Student: The target is the HTH hxlR-type domain-containing protein from Lentilactobacillus senioris: MAVHDVNFSTYVGLEIIADKWNALILTQLTSEFIPFMELRTAIRGISTFNFLLKLEQLEELNLVASNTDYEYRLTANGQQIQRILAHIETLGRQALNHLATEVN

The starting binder is this nanobody, numbered sequentially along its chain: QVQLQESGGGLVQPGGSLRLSCAASGSVASENLMGWYRQTPGNQRELVATIATSGRKIYADSLKGRFTISRENAENTVYLQMNSLKPEDTAIYYCKYEEYSESDPGIDYWGQGTQVTVSS

Co-folded model of the target and the binder:
């Protein structure tokens, strides 16, 4: 039985982690609440409004949670995605190291 | 293009209050973020408070409880109520407007600034 496409759930996951701003936000957060301004200061090159929209999207996806003091943390699902991003980085580094040895 | 009209600055004694307002006009997006930053000589502008059309508010941590931001979406106007003012609140306060853009950074506009001076 041939498979012509990734399943929809896998596609959604790929869309989440392929977004640069999602990846940056998810790697900066922890399970503990941190102030918006601390997070905002760590991530540059995006407007405050676009950054808020990204955070709202991640909240809708149950990857990030906020409180009434405008602080943010990872949910359990967000922590799983953060671990996946760490593994992706490791594999990317291994691929780059392989390419460097082929050139040399 | 968006134009910003600021008002409400001035001189006030320590412990006093001021209310800033900023009205956006022109090609105002239906979804936007408006608020204030402030600047003292020799420093970069820092966030004071901002509010989205959705009602989501962001405050600088040190200003919680003393400053309250609100907005009237029908008039594209935001208000900053500043209470219990201290000499360290003395700064030029700039209104900022931001709207969504696919390009990073997004589209933004700044007001000309209004002086707030807290002095005896």
């Amino acid at each position: 039985m041939a498979v012509h496409d990734v399943n929809f759930s896998t596609y959604v996951g790929l869309e989440i982690i392929a977004d640069k701003w999602n990846a940056l936000i998810l790697t900066q957060l922890t399970s503990e609440f941190i102030p918006f301004m601390e997070l905002r200061t760590a991530i540059r090159g995006i407007s405050t409004f676009n950054f808020l929209l990204k955070l709202e999207q991640l909240e809708e996806l149950n990857l990030v949670a906020s409180n009434t003091d405008y602080e943010y943390r990872l949910t359990a699902n967000g922590q799983q995605i953060q671990r996946i991003l760490a593994h992706i980085e490791t594999l990317g580094r291994q691929a780059l190291n392989h390419l460097a040895t082929e050139v040399n | 293009q968006v134009q910003l009209q600021e008002s409400g600055g001035g001189l006030v004694q320590p412990g006093g209050s001021l209310r800033l307002s900023c009205a956006a006009s022109g090609s105002v997006a239906s979804e936007n973020l408006m608020g204030w930053y402030r600047q003292t000589p020799g420093n970069q502008r820092e966030l004071v408070a901002t509010i989205a059309t959705s009602g989501r508010k962001i405050y600088a941590d040190s200003l919680k409880g003393r400053f309250t931001i609100s907005r009237e979406n029908a008039e594209n106007t935001v208000y900053l109520q500043m209470n219990s003012l201290k000499p360290e609140d003395t700064a030029i306060y700039y209104c900022k407007y931001e709207e969504y853009s696919e390009s990073d950074p997004g589209i933004d506009y700044w007001g000309q600034g209004t002086q707030v001076t807290v002095s005896s």

All structures and outcomes here are predictions from a model, and none has been measured experimentally.

The first mutant is G106K, in the binder's CDR3, where the glycine only grazes target S47 and N50. Is predicted binding gained or reduced?

Tutor: Reduced, so the starting design remains the current lead. The mutant cannot be placed reliably on the target. Lysine may be too bulky here, or the loop may need glycine's flexibility.

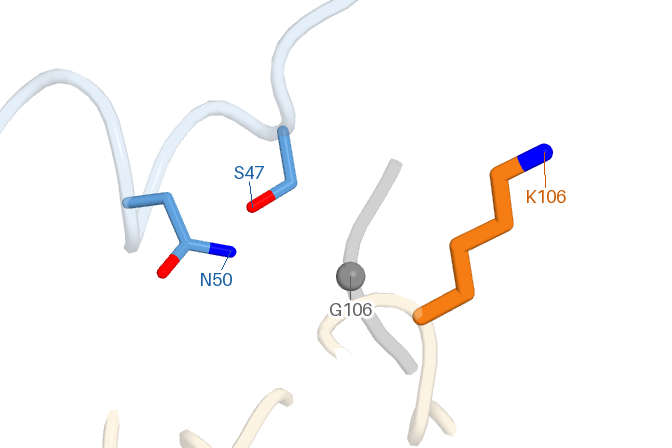
G106K beside target S47 and N50, with the old side chain in gray, the new one in orange and target residues in blue. These views use one predicted model apiece and draw its polar contacts as dashes; the text goes by what most predictions agree on, which may be fewer bonds.

Student: In CDR2, R56 forms a salt bridge with target E59 and a hydrogen bond to target Y72. Is the R56W version expected to bind better than the current lead?

Tutor: Yes, far better, and it becomes the current lead. Tryptophan gives up the salt bridge but still hydrogen-bonds to Y72, and it lies against target F36, L52 and Y70. Binder I58 also gains contact with target M37. The broad indole ring probably suits this aromatic, hydrophobic patch, while its NH preserves a hydrogen-bond donor.

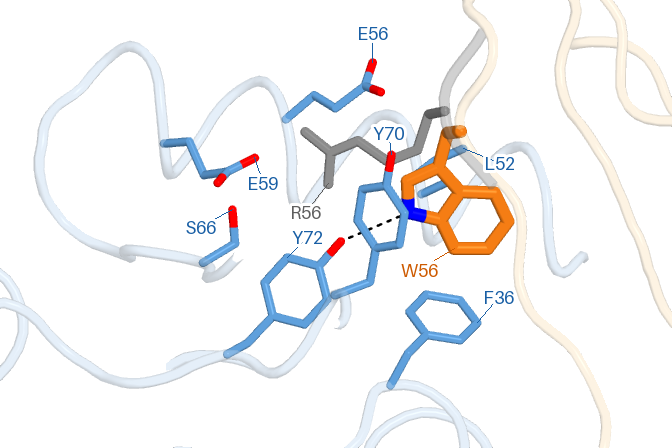
R56W among target F36, L52, E59, Y70 and Y72.

Student: L33, in CDR1, rests against target T48 and F49. Is L33I predicted to be favourable or unfavourable for binding?

Tutor: Strongly unfavourable, and no dependable binding pose emerges. Isoleucine has leucine's size and greasiness but branches nearer the backbone, which suggests that exact shape matters here.

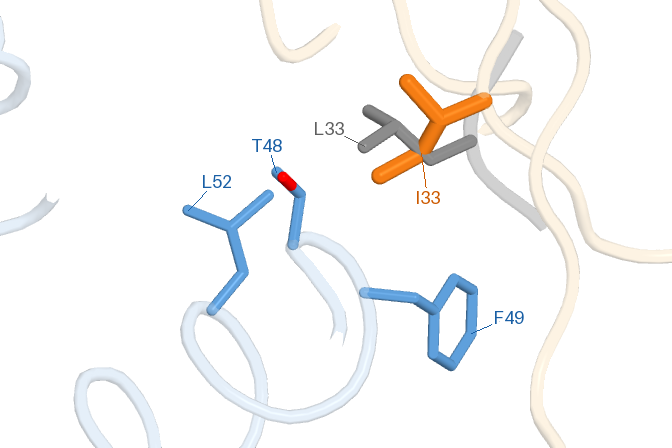
L33I with target T48, F49 and L52.

Student: E98, in CDR3, hydrogen-bonds to the backbone of target T48 and F49 and sits against T48. What is the expected outcome of E98L relative to the current lead?

Tutor: Binding is likely to be greatly impaired, and the mutant's placement is uncertain. Leucine's side chain cannot accept hydrogen bonds, so it presumably loses that hold on the target's backbone.

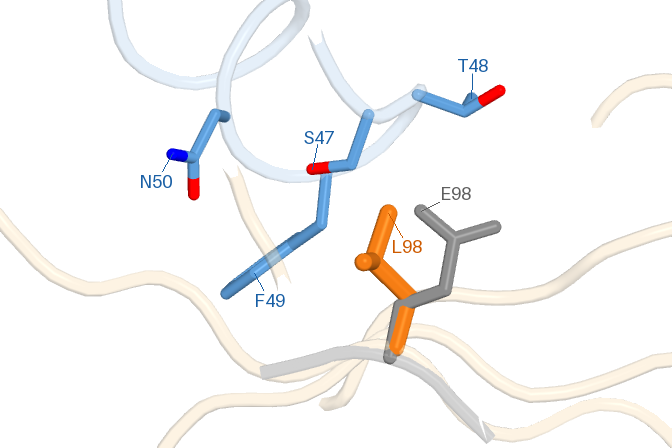
E98L laid onto the earlier design's pose, with target S47, T48, F49 and N50.

Student: W56A replaces the tryptophan that contacts target F36, L52, Y70 and Y72. Should it be considered a downgrade?

Tutor: Yes, a large predicted downgrade, so W56 stays. Alanine retains only the Y70 contact, and binder P105 also loses its contact with target I46. A methyl group seems much too small to cover the patch.

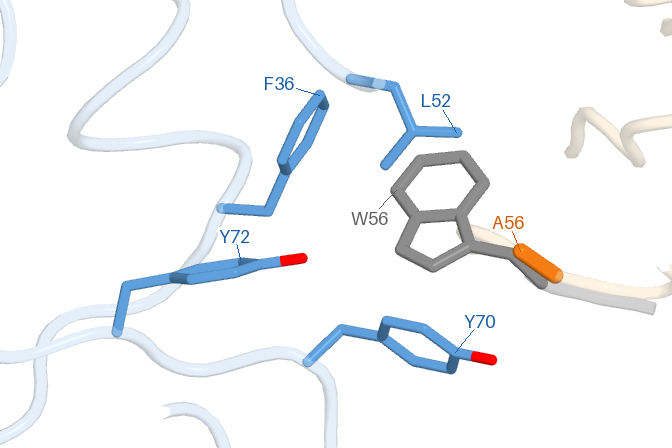
W56A with target F36, L52, Y70 and Y72.

Student: Back at the binder's L33, which lies against target T48 and F49, is binding gained or reduced with L33N?

Tutor: Sharply reduced in the prediction, with no trustworthy pose. Asparagine resembles leucine in outline, but its polar amide is probably a poor partner for the F49 ring.

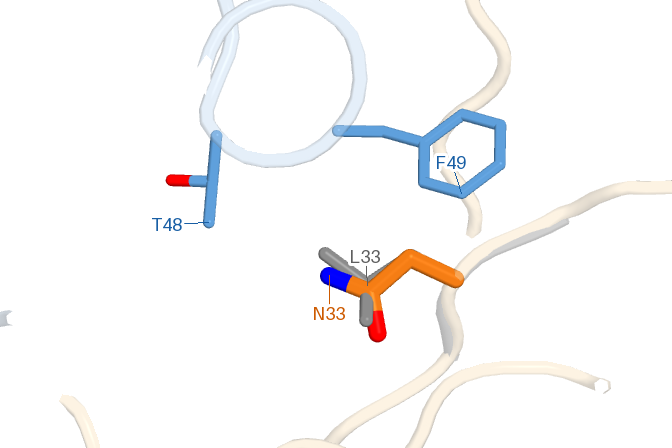
L33N laid onto the earlier design's pose, beside target T48 and F49.

Student: L33G removes the side chain that meets target T48 and F49 altogether. Is that version a better binder than the current lead?

Tutor: No, it's predicted to be far poorer, and its position on the target is unresolved. Glycine offers no side chain to pack and may loosen the loop. Together with isoleucine and asparagine, it suggests that this site needs both leucine's shape and its hydrophobic surface.

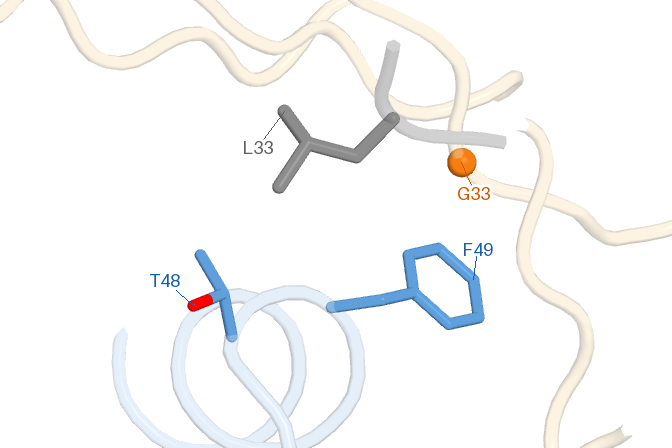
L33G with target T48 and F49.

Student: The neighbouring CDR1 residue, N32, only brushes target F49. Is N32D favourable or unfavourable?

Tutor: Very unfavourable for predicted binding, and no reliable complex is modelled. Such a faint contact doesn't explain so large an effect. The added negative charge may disturb the loop, but that is conjecture.

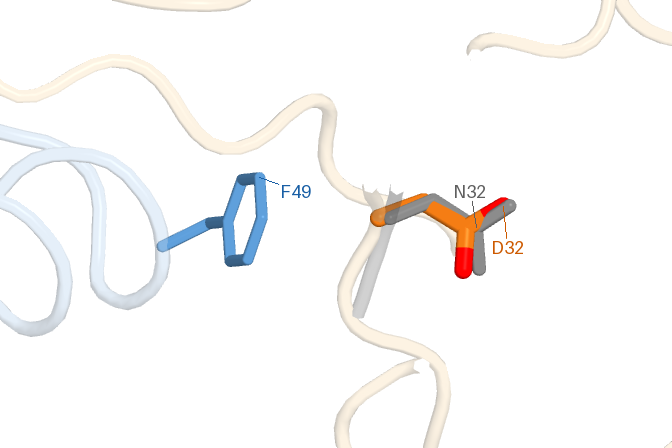
N32D laid onto the earlier design's pose, near target F49.

Student: E98K reverses the charge of the binder residue that bonds to the backbone of target T48 and F49. What binding outcome is expected?

Tutor: Likely severely impaired relative to the current lead, with no clear pose. Backbone NH groups need a hydrogen-bond acceptor, and lysine's amine is a donor, so it probably cannot stand in for the carboxylate.

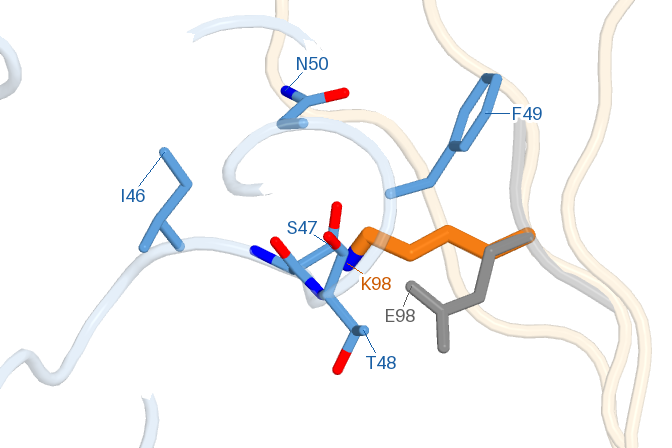
E98K laid onto the earlier design's pose, with target residues I46 through N50.

Student: D104, in CDR3, leans on target W21 and hydrogen-bonds to it. Would D104E count as a downgrade?

Tutor: No, it's predicted to be essentially a lateral move, and D104 is kept. Glutamate makes both of the same interactions with W21, so the site appears to have room for a longer side chain.

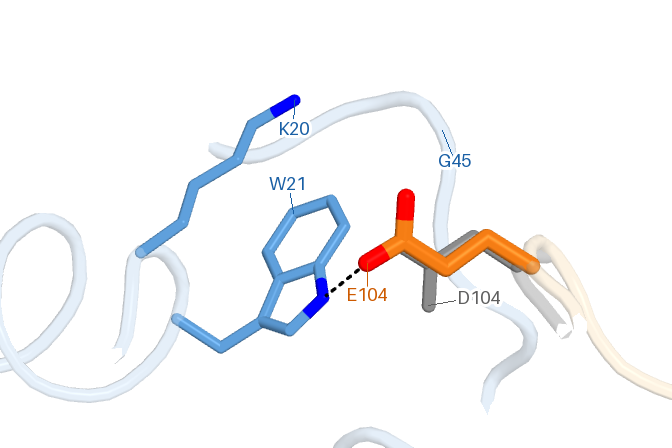
D104E with target K20, W21 and G45.

Student: Y100, also in CDR3, lies across target F49, N50 and L53. Is binding gained or reduced with Y100L?

Tutor: Predicted binding is greatly reduced, and the mutant has no convincing placement. Hydrophobicity alone seems insufficient. Leucine lacks tyrosine's reach, flat ring and hydroxyl, though this mutation can't tell us which matters most.

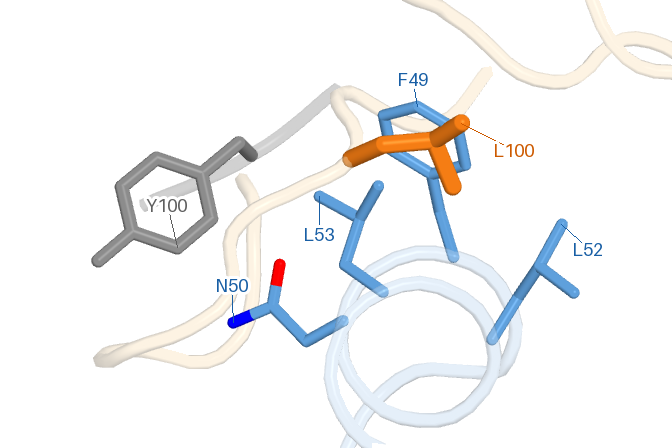
Y100L laid onto the earlier design's pose, with target F49, N50, L52 and L53.

Student: E98D shortens the acidic side chain that reaches the backbone of target T48 and F49. Does this version bind better than the current lead?

Tutor: No, it's expected to bind much more poorly, again without a dependable pose. Aspartate keeps the charge but probably falls short of the backbone. With the leucine and lysine mutants, this points to a need for an acceptor at glutamate's length.

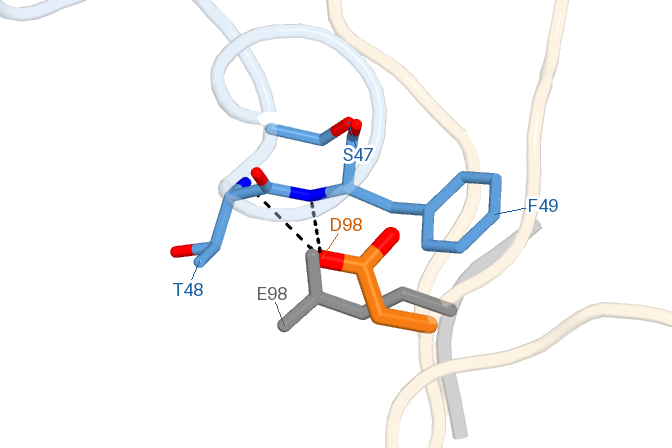
E98D with target S47, T48 and F49.

Student: D104N removes the charge from the binder residue that touches and hydrogen-bonds to target W21. Is it favourable or unfavourable?

Tutor: Neither; it looks neutral in the prediction, so the current lead stands. Asparagine stays against W21 without that hydrogen bond, and adds contact with target I46 and a hydrogen bond to target N50. The charge seems dispensable, and what aspartate, glutamate and asparagine share here is packing against W21.

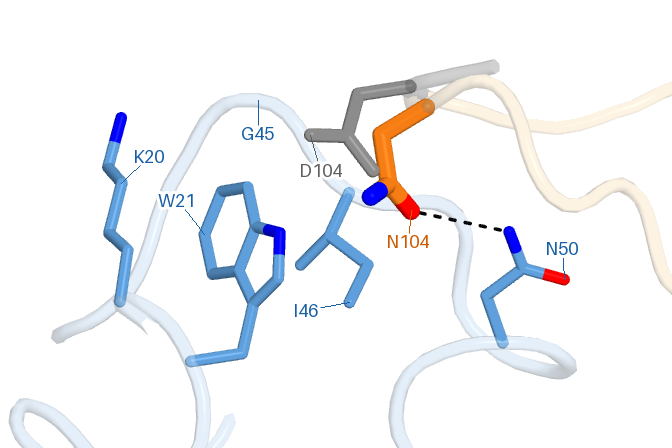
D104N with target K20, W21, G45, I46 and N50.

Student: P105, in CDR3, sits against target I46, and its backbone hydrogen-bonds with target S47. What is the expected binding outcome of P105S?

Tutor: Likely improved, and the mutation joins R56W in the current lead. Serine itself only skims S47 and gives up proline's interactions. However, the backbone of binder S103 now hydrogen-bonds to target N50, and binder D104 forms a backbone-to-backbone hydrogen bond with S47. Removing proline's rigid ring may let the loop settle into a better fit.

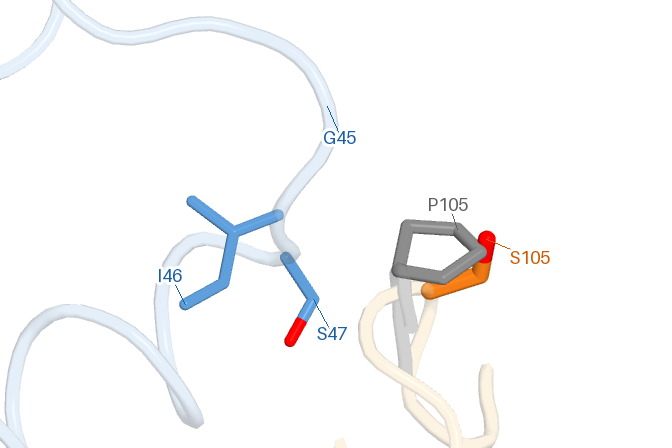
P105S with target G45, I46 and S47.

Student: K57, in CDR2, has only a glancing contact with target Y70. Is K57L a downgrade from the current lead?

Tutor: No, predicted binding is about level, and K57 stays. Leucine's contact with Y70 is just as slight, so this side chain probably contributes little to the interface.

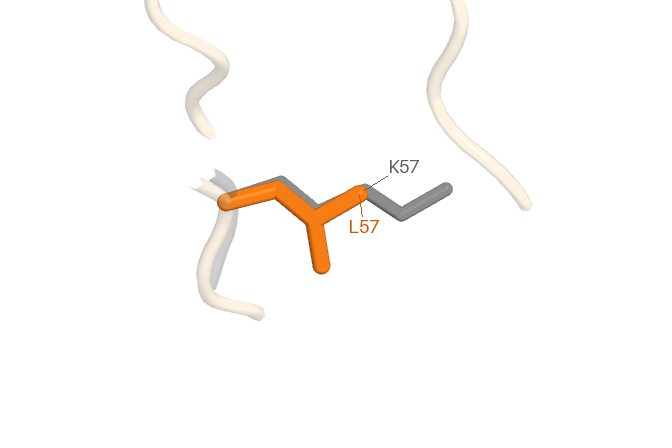
K57L, with no target residue close enough to be drawn.

Student: S54, also in CDR2, just reaches target E56. Is binding gained or reduced with S54R?

Tutor: Heavily reduced, according to the prediction, so S54 stays. Arginine does form a salt bridge with E56, while binder L33 gains contact with target L52 and binder W56 with target E56. But W56 loses its packing against target F36 and its hydrogen bond to target Y72. The bulky arginine seems to shift the tryptophan from its seat, at a cost the new contacts don't repay.

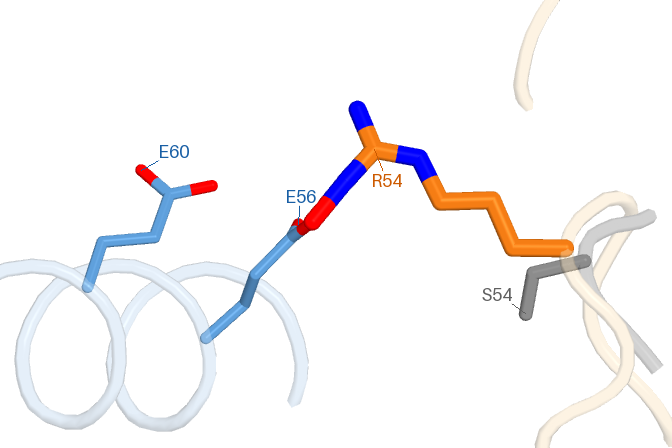
S54R with target E56 and E60.

Student: Which design comes out best overall?

Tutor: R56W+P105S, which is predicted to bind far better than the start, with moderate confidence in its modelled interface. Its sequence is: QVQLQESGGGLVQPGGSLRLSCAASGSVASENLMGWYRQTPGNQRELVATIATSGWKIYADSLKGRFTISRENAENTVYLQMNSLKPEDTAIYYCKYEEYSESDSGIDYWGQGTQVTVSS

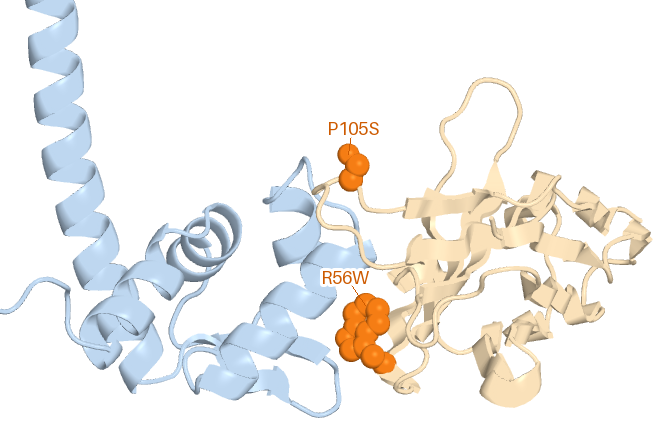
The whole final complex, with the target in pale blue, the binder in pale orange and the side chains of R56W+P105S as orange spheres.

Student: What does this target want from a binder?

Tutor: The predictions favour a large aromatic side chain with a hydrogen-bond donor at binder position 56, where tryptophan covers target F36, L52 and Y70 and bonds to Y72. Around target F49, they favour three binder residues: L33 for hydrophobic shape, E98 for an acceptor long enough to reach the backbone, and Y100 for a broad ring that also meets target N50 and L53.

Further along CDR3, they favour serine over proline at 105, with the backbones of binder S101, S103 and D104 bonding to the target at N50 or S47. Position 104 tolerates aspartate, glutamate or asparagine against target W21, and 57 accepts lysine or leucine. Binder I58 and framework L47 both contact target M37, but no mutant probes them.

The predictions argue against shrinking W56, replacing Y100 with leucine, and even conservative swaps at L33 or E98. They also disfavour the charged residues tried at lightly contacting binder positions: aspartate at 32, lysine at 106 and arginine at 54, where a new salt bridge comes at the expense of the tryptophan's fit.